# Designing a minibinder against dUTP diphosphatase

The target is a dUTP diphosphatase from Eubacteriales, or possibly one domain of it.

Target sequence: MSESFLKFAKVRPSATIPTKEKFNAGFDIYADFEKDYMAIKPNETTLVPTGIASALSSDLYLQVHERGSTGSIGMKYSAGVIDSSYRGEIFIAITNCSDKDILISKLPEDETLTKYKVSMGYGKEMDEYIKVYPYTKGIAQLIIHRVHNEVPVEEVPYDELKTIPSDRGDGKLGSSGK

The binder, a 76-residue miniprotein, starts as: GEREERMKELDKQILEKMHKLHKQLKKAKKSGDTAKSADKESKIAKLSALRGRINQYKKTLSIEDLKEIEKQLNAI

Modelled complex:
Amino acid sequence: MSESFLKFAKVRPSATIPTKEKFNAGFDIYADFEKDYMAIKPNETTLVPTGIASALSSDLYLQVHERGSTGSIGMKYSAGVIDSSYRGEIFIAITNCSDKDILISKLPEDETLTKYKVSMGYGKEMDEYIKVYPYTKGIAQLIIHRVHNEVPVEEVPYDELKTIPSDRGDGKLGSSGK
Amino acid sequence: GEREERMKELDKQILEKMHKLHKQLKKAKKSGDTAKSADKESKIAKLSALRGRINQYKKTLSIEDLKEIEKQLNAI
Repeated sequence: MSESFLKFAKVRPSATIPTKEKFNAGFDIYADFEKDYMAIKPNETTLVPTGIASALSSDLYLQVHERGSTGSIGMKYSAGVIDSSYRGEIFIAITNCSDKDILISKLPEDETLTKYKVSMGYGKEMDEYIKVYPYTKGIAQLIIHRVHNEVPVEEVPYDELKTIPSDRGDGKLGSSGK
Repeated sequence: GEREERMKELDKQILEKMHKLHKQLKKAKKSGDTAKSADKESKIAKLSALRGRINQYKKTLSIEDLKEIEKQLNAI
């Protein structure tokens, strides 16, 4: 069997190659955009560019996971599977599930707040409705998972499926099971 | 265009109203007025929901949808 591998490449020179500590589950992946900041408003879903592409051996895939620092402020992640054959730029699909504007920013917090409020026409008191997240922190992590290509898959009629032994059947645990 | 300007103006108006209500809520809580507190919390939740709706559907909301949202905003 050929050995498993994971390779990262920058699609732009500005990208940061994902890294992980030896015993951590995930590789930190970072945003890569030109603007001073990227805003994600409440209930908005935004594709955050990373400037990173990957290649994996066919026995592996990458799963996108939140980090504690992103999940705790209400960033929710979708479309979290990166197949071994995908060669395009990785985008992190983030939905803001909080009631605050989340800004991924290259600027210090105070400067970000000032610039954003001017751009939006917000008054000075709107700080409590804005959360600034540093551009230099990972916006997600990538976890290596194994693809189980050896499992045969077939369709069977449901009446046949129900005959396969199970301690749960088609009901609650602890049902009579008869 | 007109759609984007309306959305930006609605967003600003919602936040200004929420801010005023949050100030009123802090005052009501300090004074122990639970009826006022509940009223302000309810209005803030409605405003937050309107804001979320605008952001969630910003690419698909029509001018007519935005006029209806403005109507709902003014009723809060």

The target's site combines a stretch from S119 to Y129, largely helical, with K41 to E44 and the loop residue D99. All structures and outcomes here are computed, and none comes from an experiment. Each step mutates the best design so far, which changes only when a variant improves on it.

## The binder's two helices

Step 1. If the binder carried R51Y, would it bind more strongly?

Result: No, predicted binding weakens sharply. On the second helix, R51 forms a salt bridge with target D101 and a hydrogen bond with Y122, despite lying near the positive K41. Tyrosine removes the charge, and the variant cannot be placed reliably.

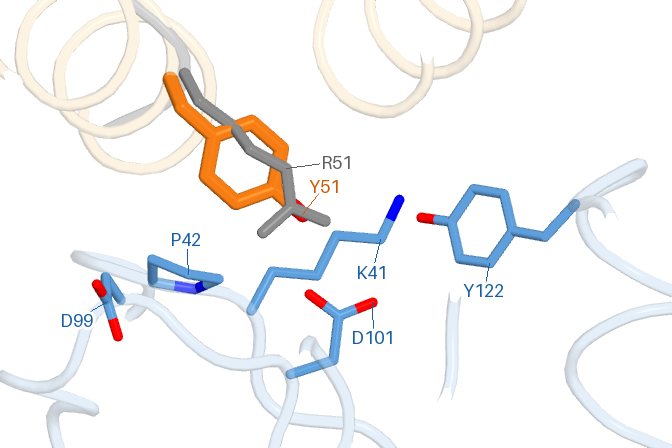
R51Y overlaid on the earlier pose near target K41, D101 and Y122, with the old side chain gray, the new orange and target residues blue. Dashes in these pictures mark polar contacts in a single prediction; the text counts only contacts that most of the models share.

Step 2. Suppose you can only afford variants that improve binding. Does L15M with S48K qualify?

Result: It qualifies; predicted binding rises, and both mutations are kept. On the first helix, M15 meets target Y122, M126 and Y129, as leucine did. On the second, serine only grazed target D99, while the longer, positive K48 forms a salt bridge with it. This step cannot apportion the credit.

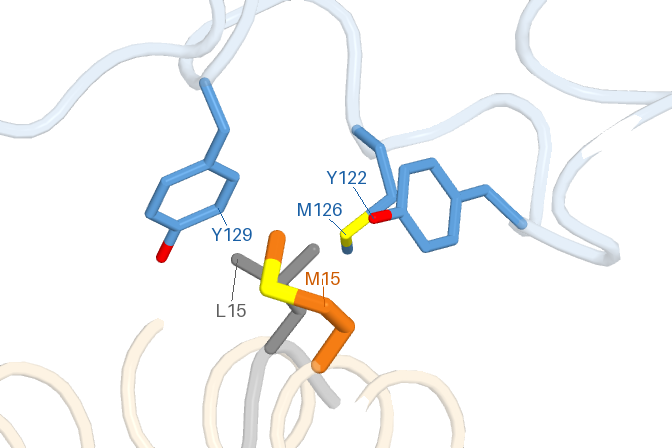
L15M beside target Y122, M126 and Y129.

Step 3. Does G52L undermine what the best design so far does well?

Result: Yes, modelled binding falls. Leucine rests against target P42 and N43, which this second-helix glycine hardly reached, and its backbone hydrogen-bonds to N43. However, binder K48 loses its close packing with target D99, so the added bulk may shift the helix.

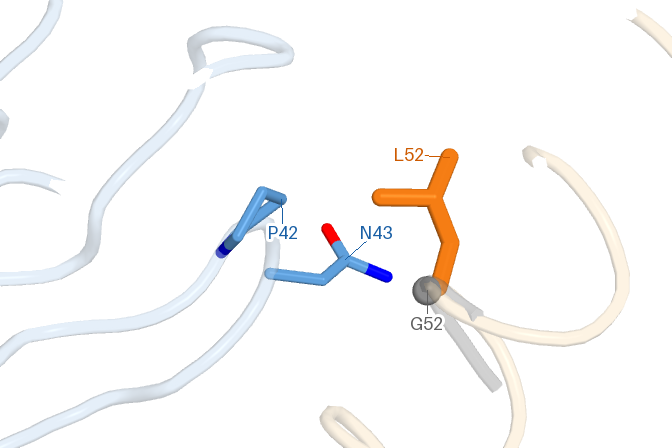
G52L beside target P42 and N43.

Step 4. What is the net effect of H22K with R51Y?

Result: No net effect is predicted, so neither is kept. On the first helix, K22 lies against target Y129, as histidine did. Y51 gives up arginine's bonds to target D101 and Y122, instead hydrogen-bonding to K41 and touching P42.

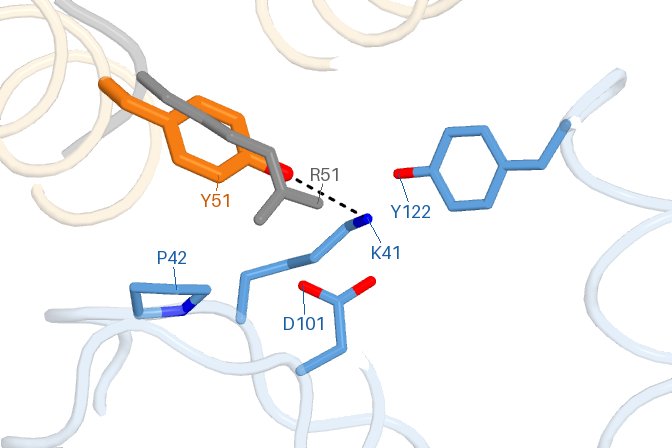
R51Y among target K41, P42, D101 and Y122.

## The tyrosine patch and its surroundings

Step 5. Would the reversal M15L strengthen binding?

Result: No, it is predicted to weaken it. Both side chains touch target Y122, M126 and Y129, so the contacts do not explain the difference. Flexible, unbranched methionine may fit this hydrophobic patch better. Since K48 stays, this comparison supports M15 in its own right.

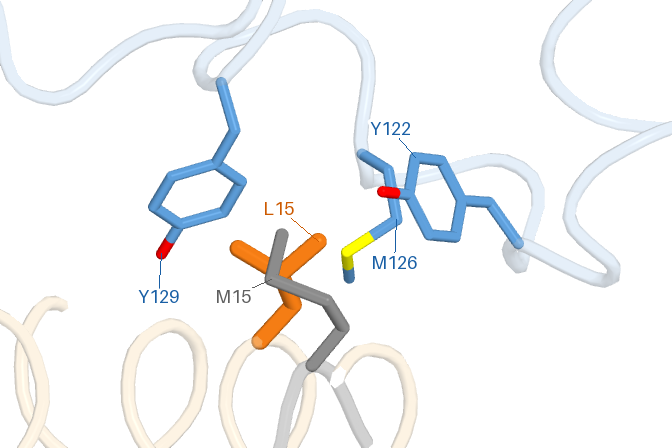
M15L against target Y122, M126 and Y129.

Step 6. On your limited budget, does K48H with G52T earn a place?

Result: It doesn't; computed binding drops steeply. H48, probably uncharged, still touches target D99 but loses the salt bridge, while T52 presses against target N43. The lost charge, the added bulk or both could be responsible.

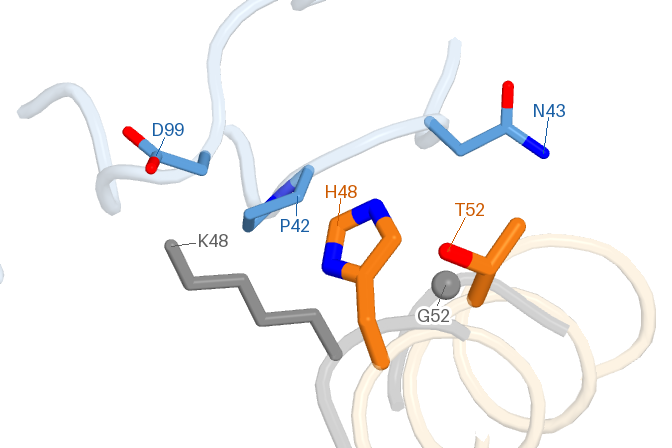
K48H and G52T near target P42, N43 and D99.

Step 7. Does M15F with N55F undercut the design?

Result: Yes, severely, in the prediction. F15 keeps methionine's partners on the target, though with a rigid ring. On the second helix, F55 still touches target K41 but cannot make asparagine's hydrogen bond to the P42 backbone. Neither mutation can be blamed alone.

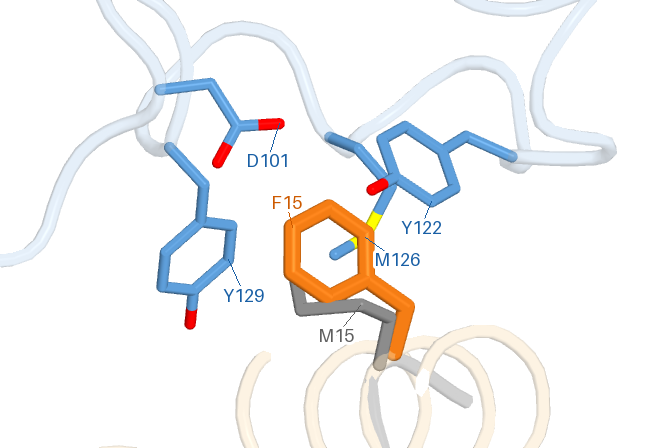
M15F near target Y122, M126 and Y129.

Step 8. What is the net effect of H22K alone?

Result: A net gain in predicted binding, and K22 is kept. Lysine retains the contact with target Y129, while binder H19 gains a hydrogen bond to that tyrosine and binder K12 settles against target G121. In step 4, R51Y apparently cancelled this benefit.

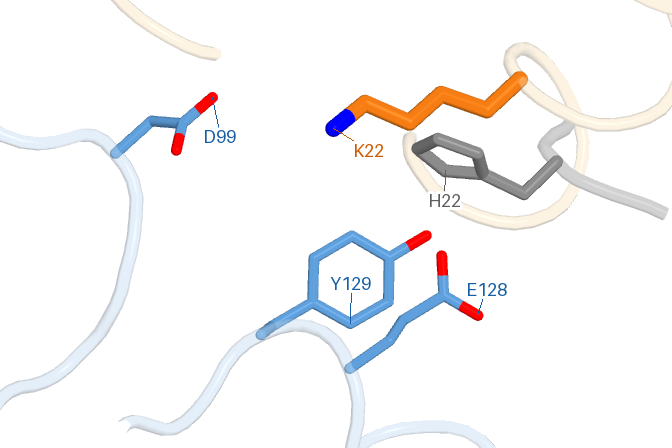
H22K near target D99, E128 and Y129.

Step 9. If the binder carried K12R, would it hold on more tightly?

Result: No, predicted binding stays about the same, so K12 remains. This first-helix lysine rests against target G121, whereas arginine only brushes M120, G121 and Y122. None of these is acidic, which may be why arginine adds nothing.

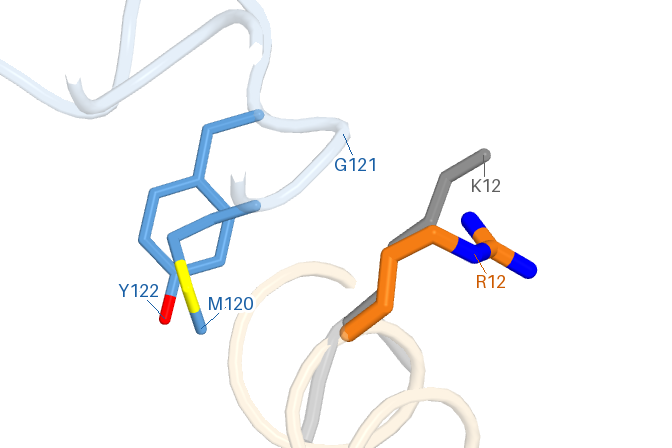
K12R near target M120, G121 and Y122.

## Around the target's charged residues

Step 10. If only improvements are worth paying for, does R51V qualify?

Result: It doesn't; predicted binding falls sharply, with no dependable placement on the target. Short, nonpolar valine could reproduce neither arginine's salt bridge to target D101 nor its hydrogen bond to Y122.

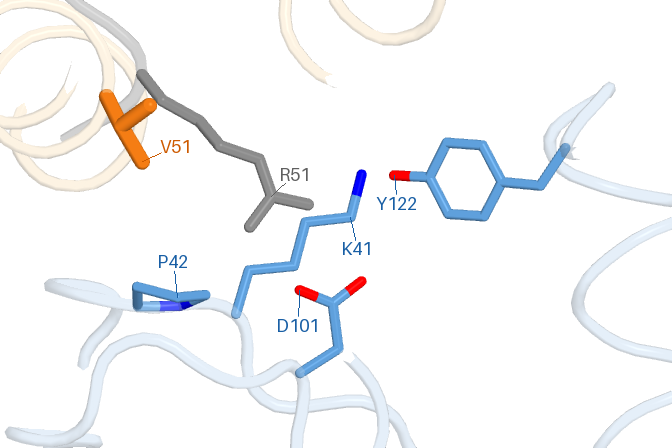
R51V overlaid on the earlier pose near target K41, P42, D101 and Y122.

Step 11. Does D11V undermine the existing interface?

Result: No, it builds on it; predicted binding improves, and V11 is kept. This first-helix aspartate hydrogen-bonded to target Y122, while valine only skims M120 and Y122. The benefit may come from removing a charge beside hydrophobic residues, or from the accompanying rearrangement. Binder K12 now meets target Y122, and binder K22 forms a salt bridge with target D99. Binder R51 leaves target D101 and Y122 for P42 and D99.

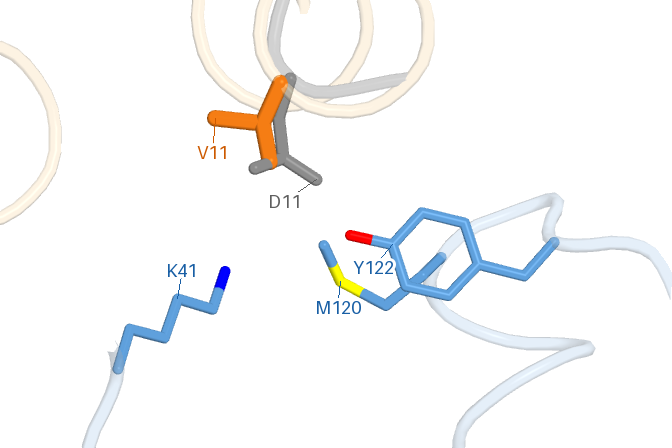
D11V near target K41, M120 and Y122.

Step 12. What does K58L do to binding overall?

Result: A large net loss is predicted. From a binder loop, K58 forms a salt bridge with target E44. Leucine still touches E44 but cannot pair with its charge, suggesting that the charge is what counts.

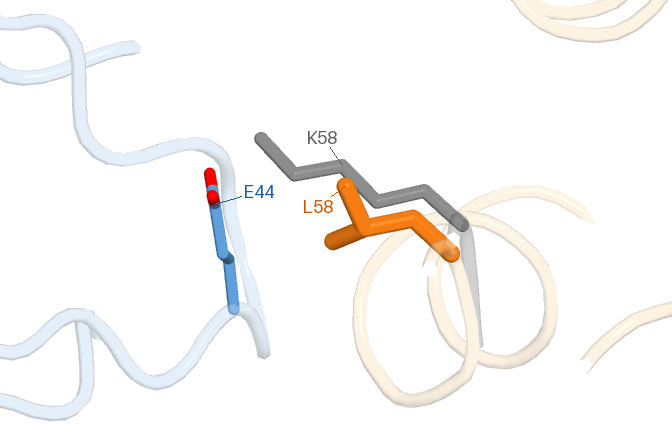
K58L beside target E44.

Step 13. Would R51K make binding stronger?

Result: No, it is expected to be much weaker, and the variant's position becomes uncertain. R51 lies against target P42 and pairs with D99. Lysine keeps the charge, so arginine's reach and broad hydrogen-bonding tip probably matter too.

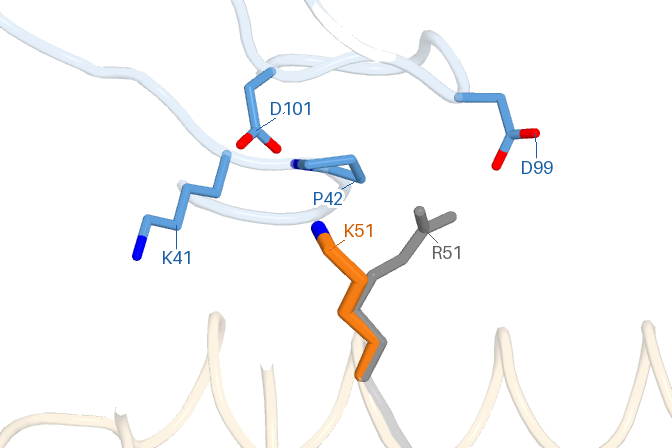
R51K overlaid on the earlier pose near target K41, P42, D99 and D101.

Step 14. Does K48R make the cut as an improvement?

Result: It doesn't; modelled binding is flat, so K48 stays. Arginine preserves the salt bridge with target D99 and adds packing against it. Unlike position 51, this position appears to accept either positive side chain.

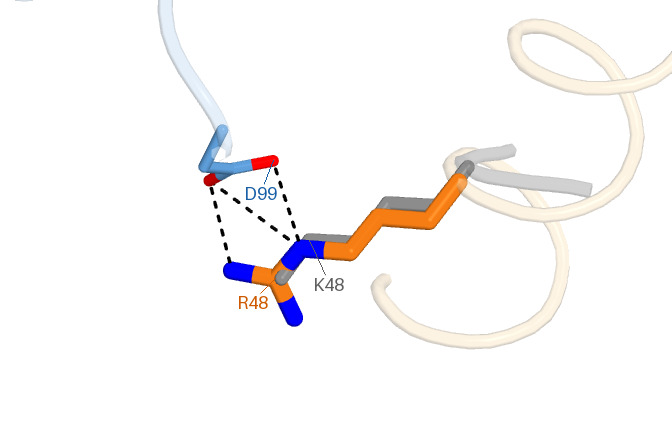
K48R beside target D99.

## The face that meets target Y129

Step 15. Does M15W with K22I undermine the design?

Result: Yes, predicted binding suffers greatly, and no trustworthy complex emerges. Tryptophan may crowd methionine's place among target Y122, M126 and Y129, while isoleucine cannot keep lysine's salt bridge to D99. Their effects cannot be separated.

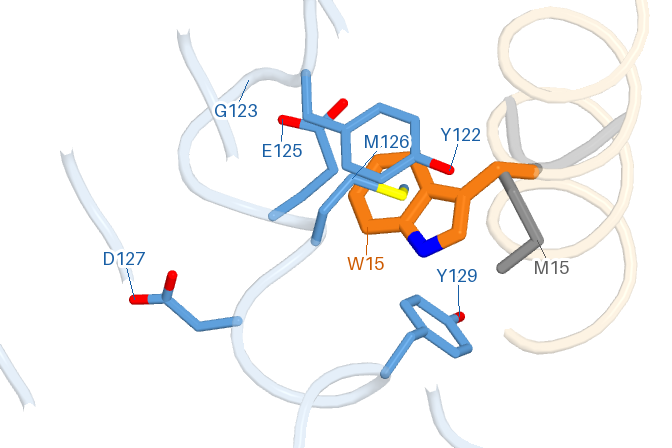
M15W overlaid on the earlier pose near target Y122, M126 and Y129.

Step 16. What is the net effect of K22W?

Result: A large predicted loss, with no reliable binding position. K22 both rests on target Y129 and pairs with D99. Tryptophan is bulky and uncharged, so it probably cannot do both jobs.

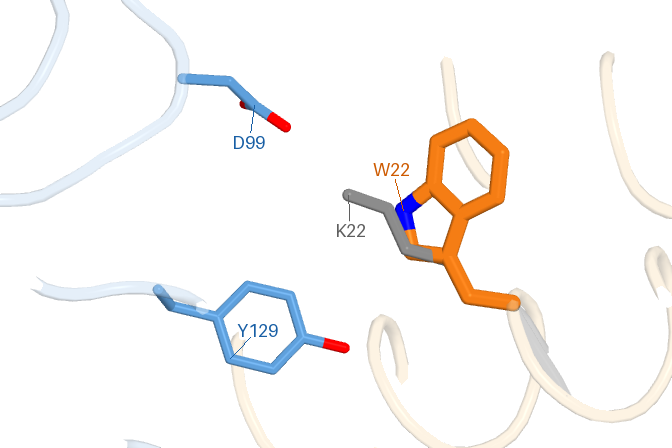
K22W overlaid on the earlier pose near target D99 and Y129.

Step 17. If the binder carried M15A, would binding strengthen?

Result: No, it is predicted to weaken greatly, leaving the binder's placement unresolved. Alanine is probably too small to fill the space methionine occupies against target Y122, M126 and Y129.

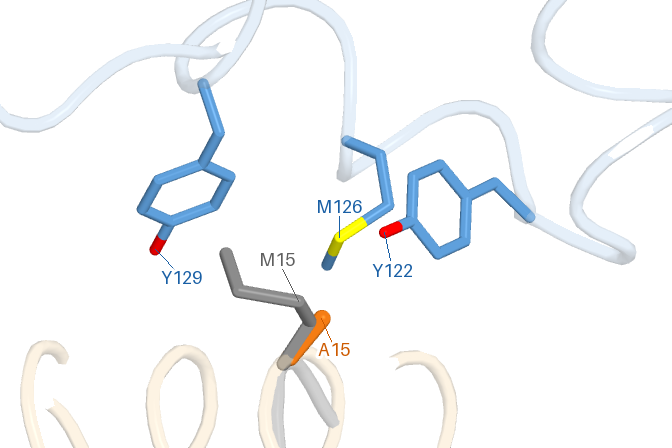
M15A overlaid on the earlier pose near target Y122, M126 and Y129.

## What this target wants

The best design overall comes from step 11 and carries D11V, L15M, H22K and S48K. Its interface is modelled with confidence, and its predicted binding is far better than the starting design's.

Final sequence: GEREERMKELVKQIMEKMHKLKKQLKKAKKSGDTAKSADKESKIAKLKALRGRINQYKKTLSIEDLKEIEKQLNAI

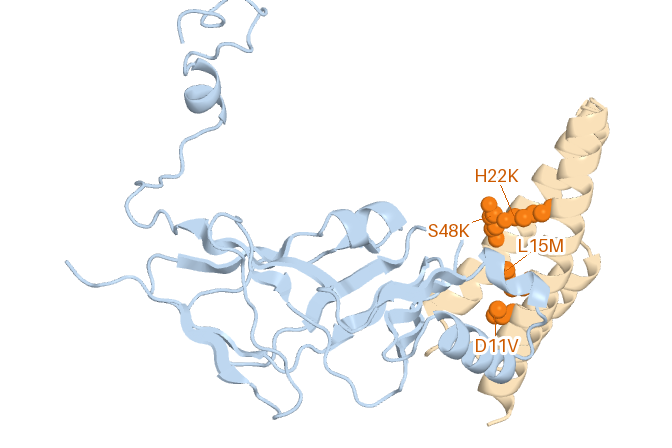
The final complex, with the target pale blue, the binder pale orange and side chains changed from the start as orange spheres.

The predictions favor methionine at binder position 15, against target Y122, M126 and Y129, and valine over aspartate at nearby position 11. Binder K8, K12 and H19 extend this face across the target's S119 to Y129 stretch, although K8 and H19 are never varied.

They also favor positive side chains facing the target's acidic residues. Target D99 pairs with lysine at binder position 22, lysine or arginine at 48, and specifically arginine at 51. Target E44 pairs with binder K58, and binder N55 hydrogen-bonds to the target's P42 backbone.

The predictions argue against replacing R51, removing the charge at binder position 22 or 58, and putting alanine or leucine at 15. Rings at 15 or 55 and histidine at 48 fare poorly, but appear only in paired mutations. At 52, glycine is favored over leucine, even though leucine touches more of the target.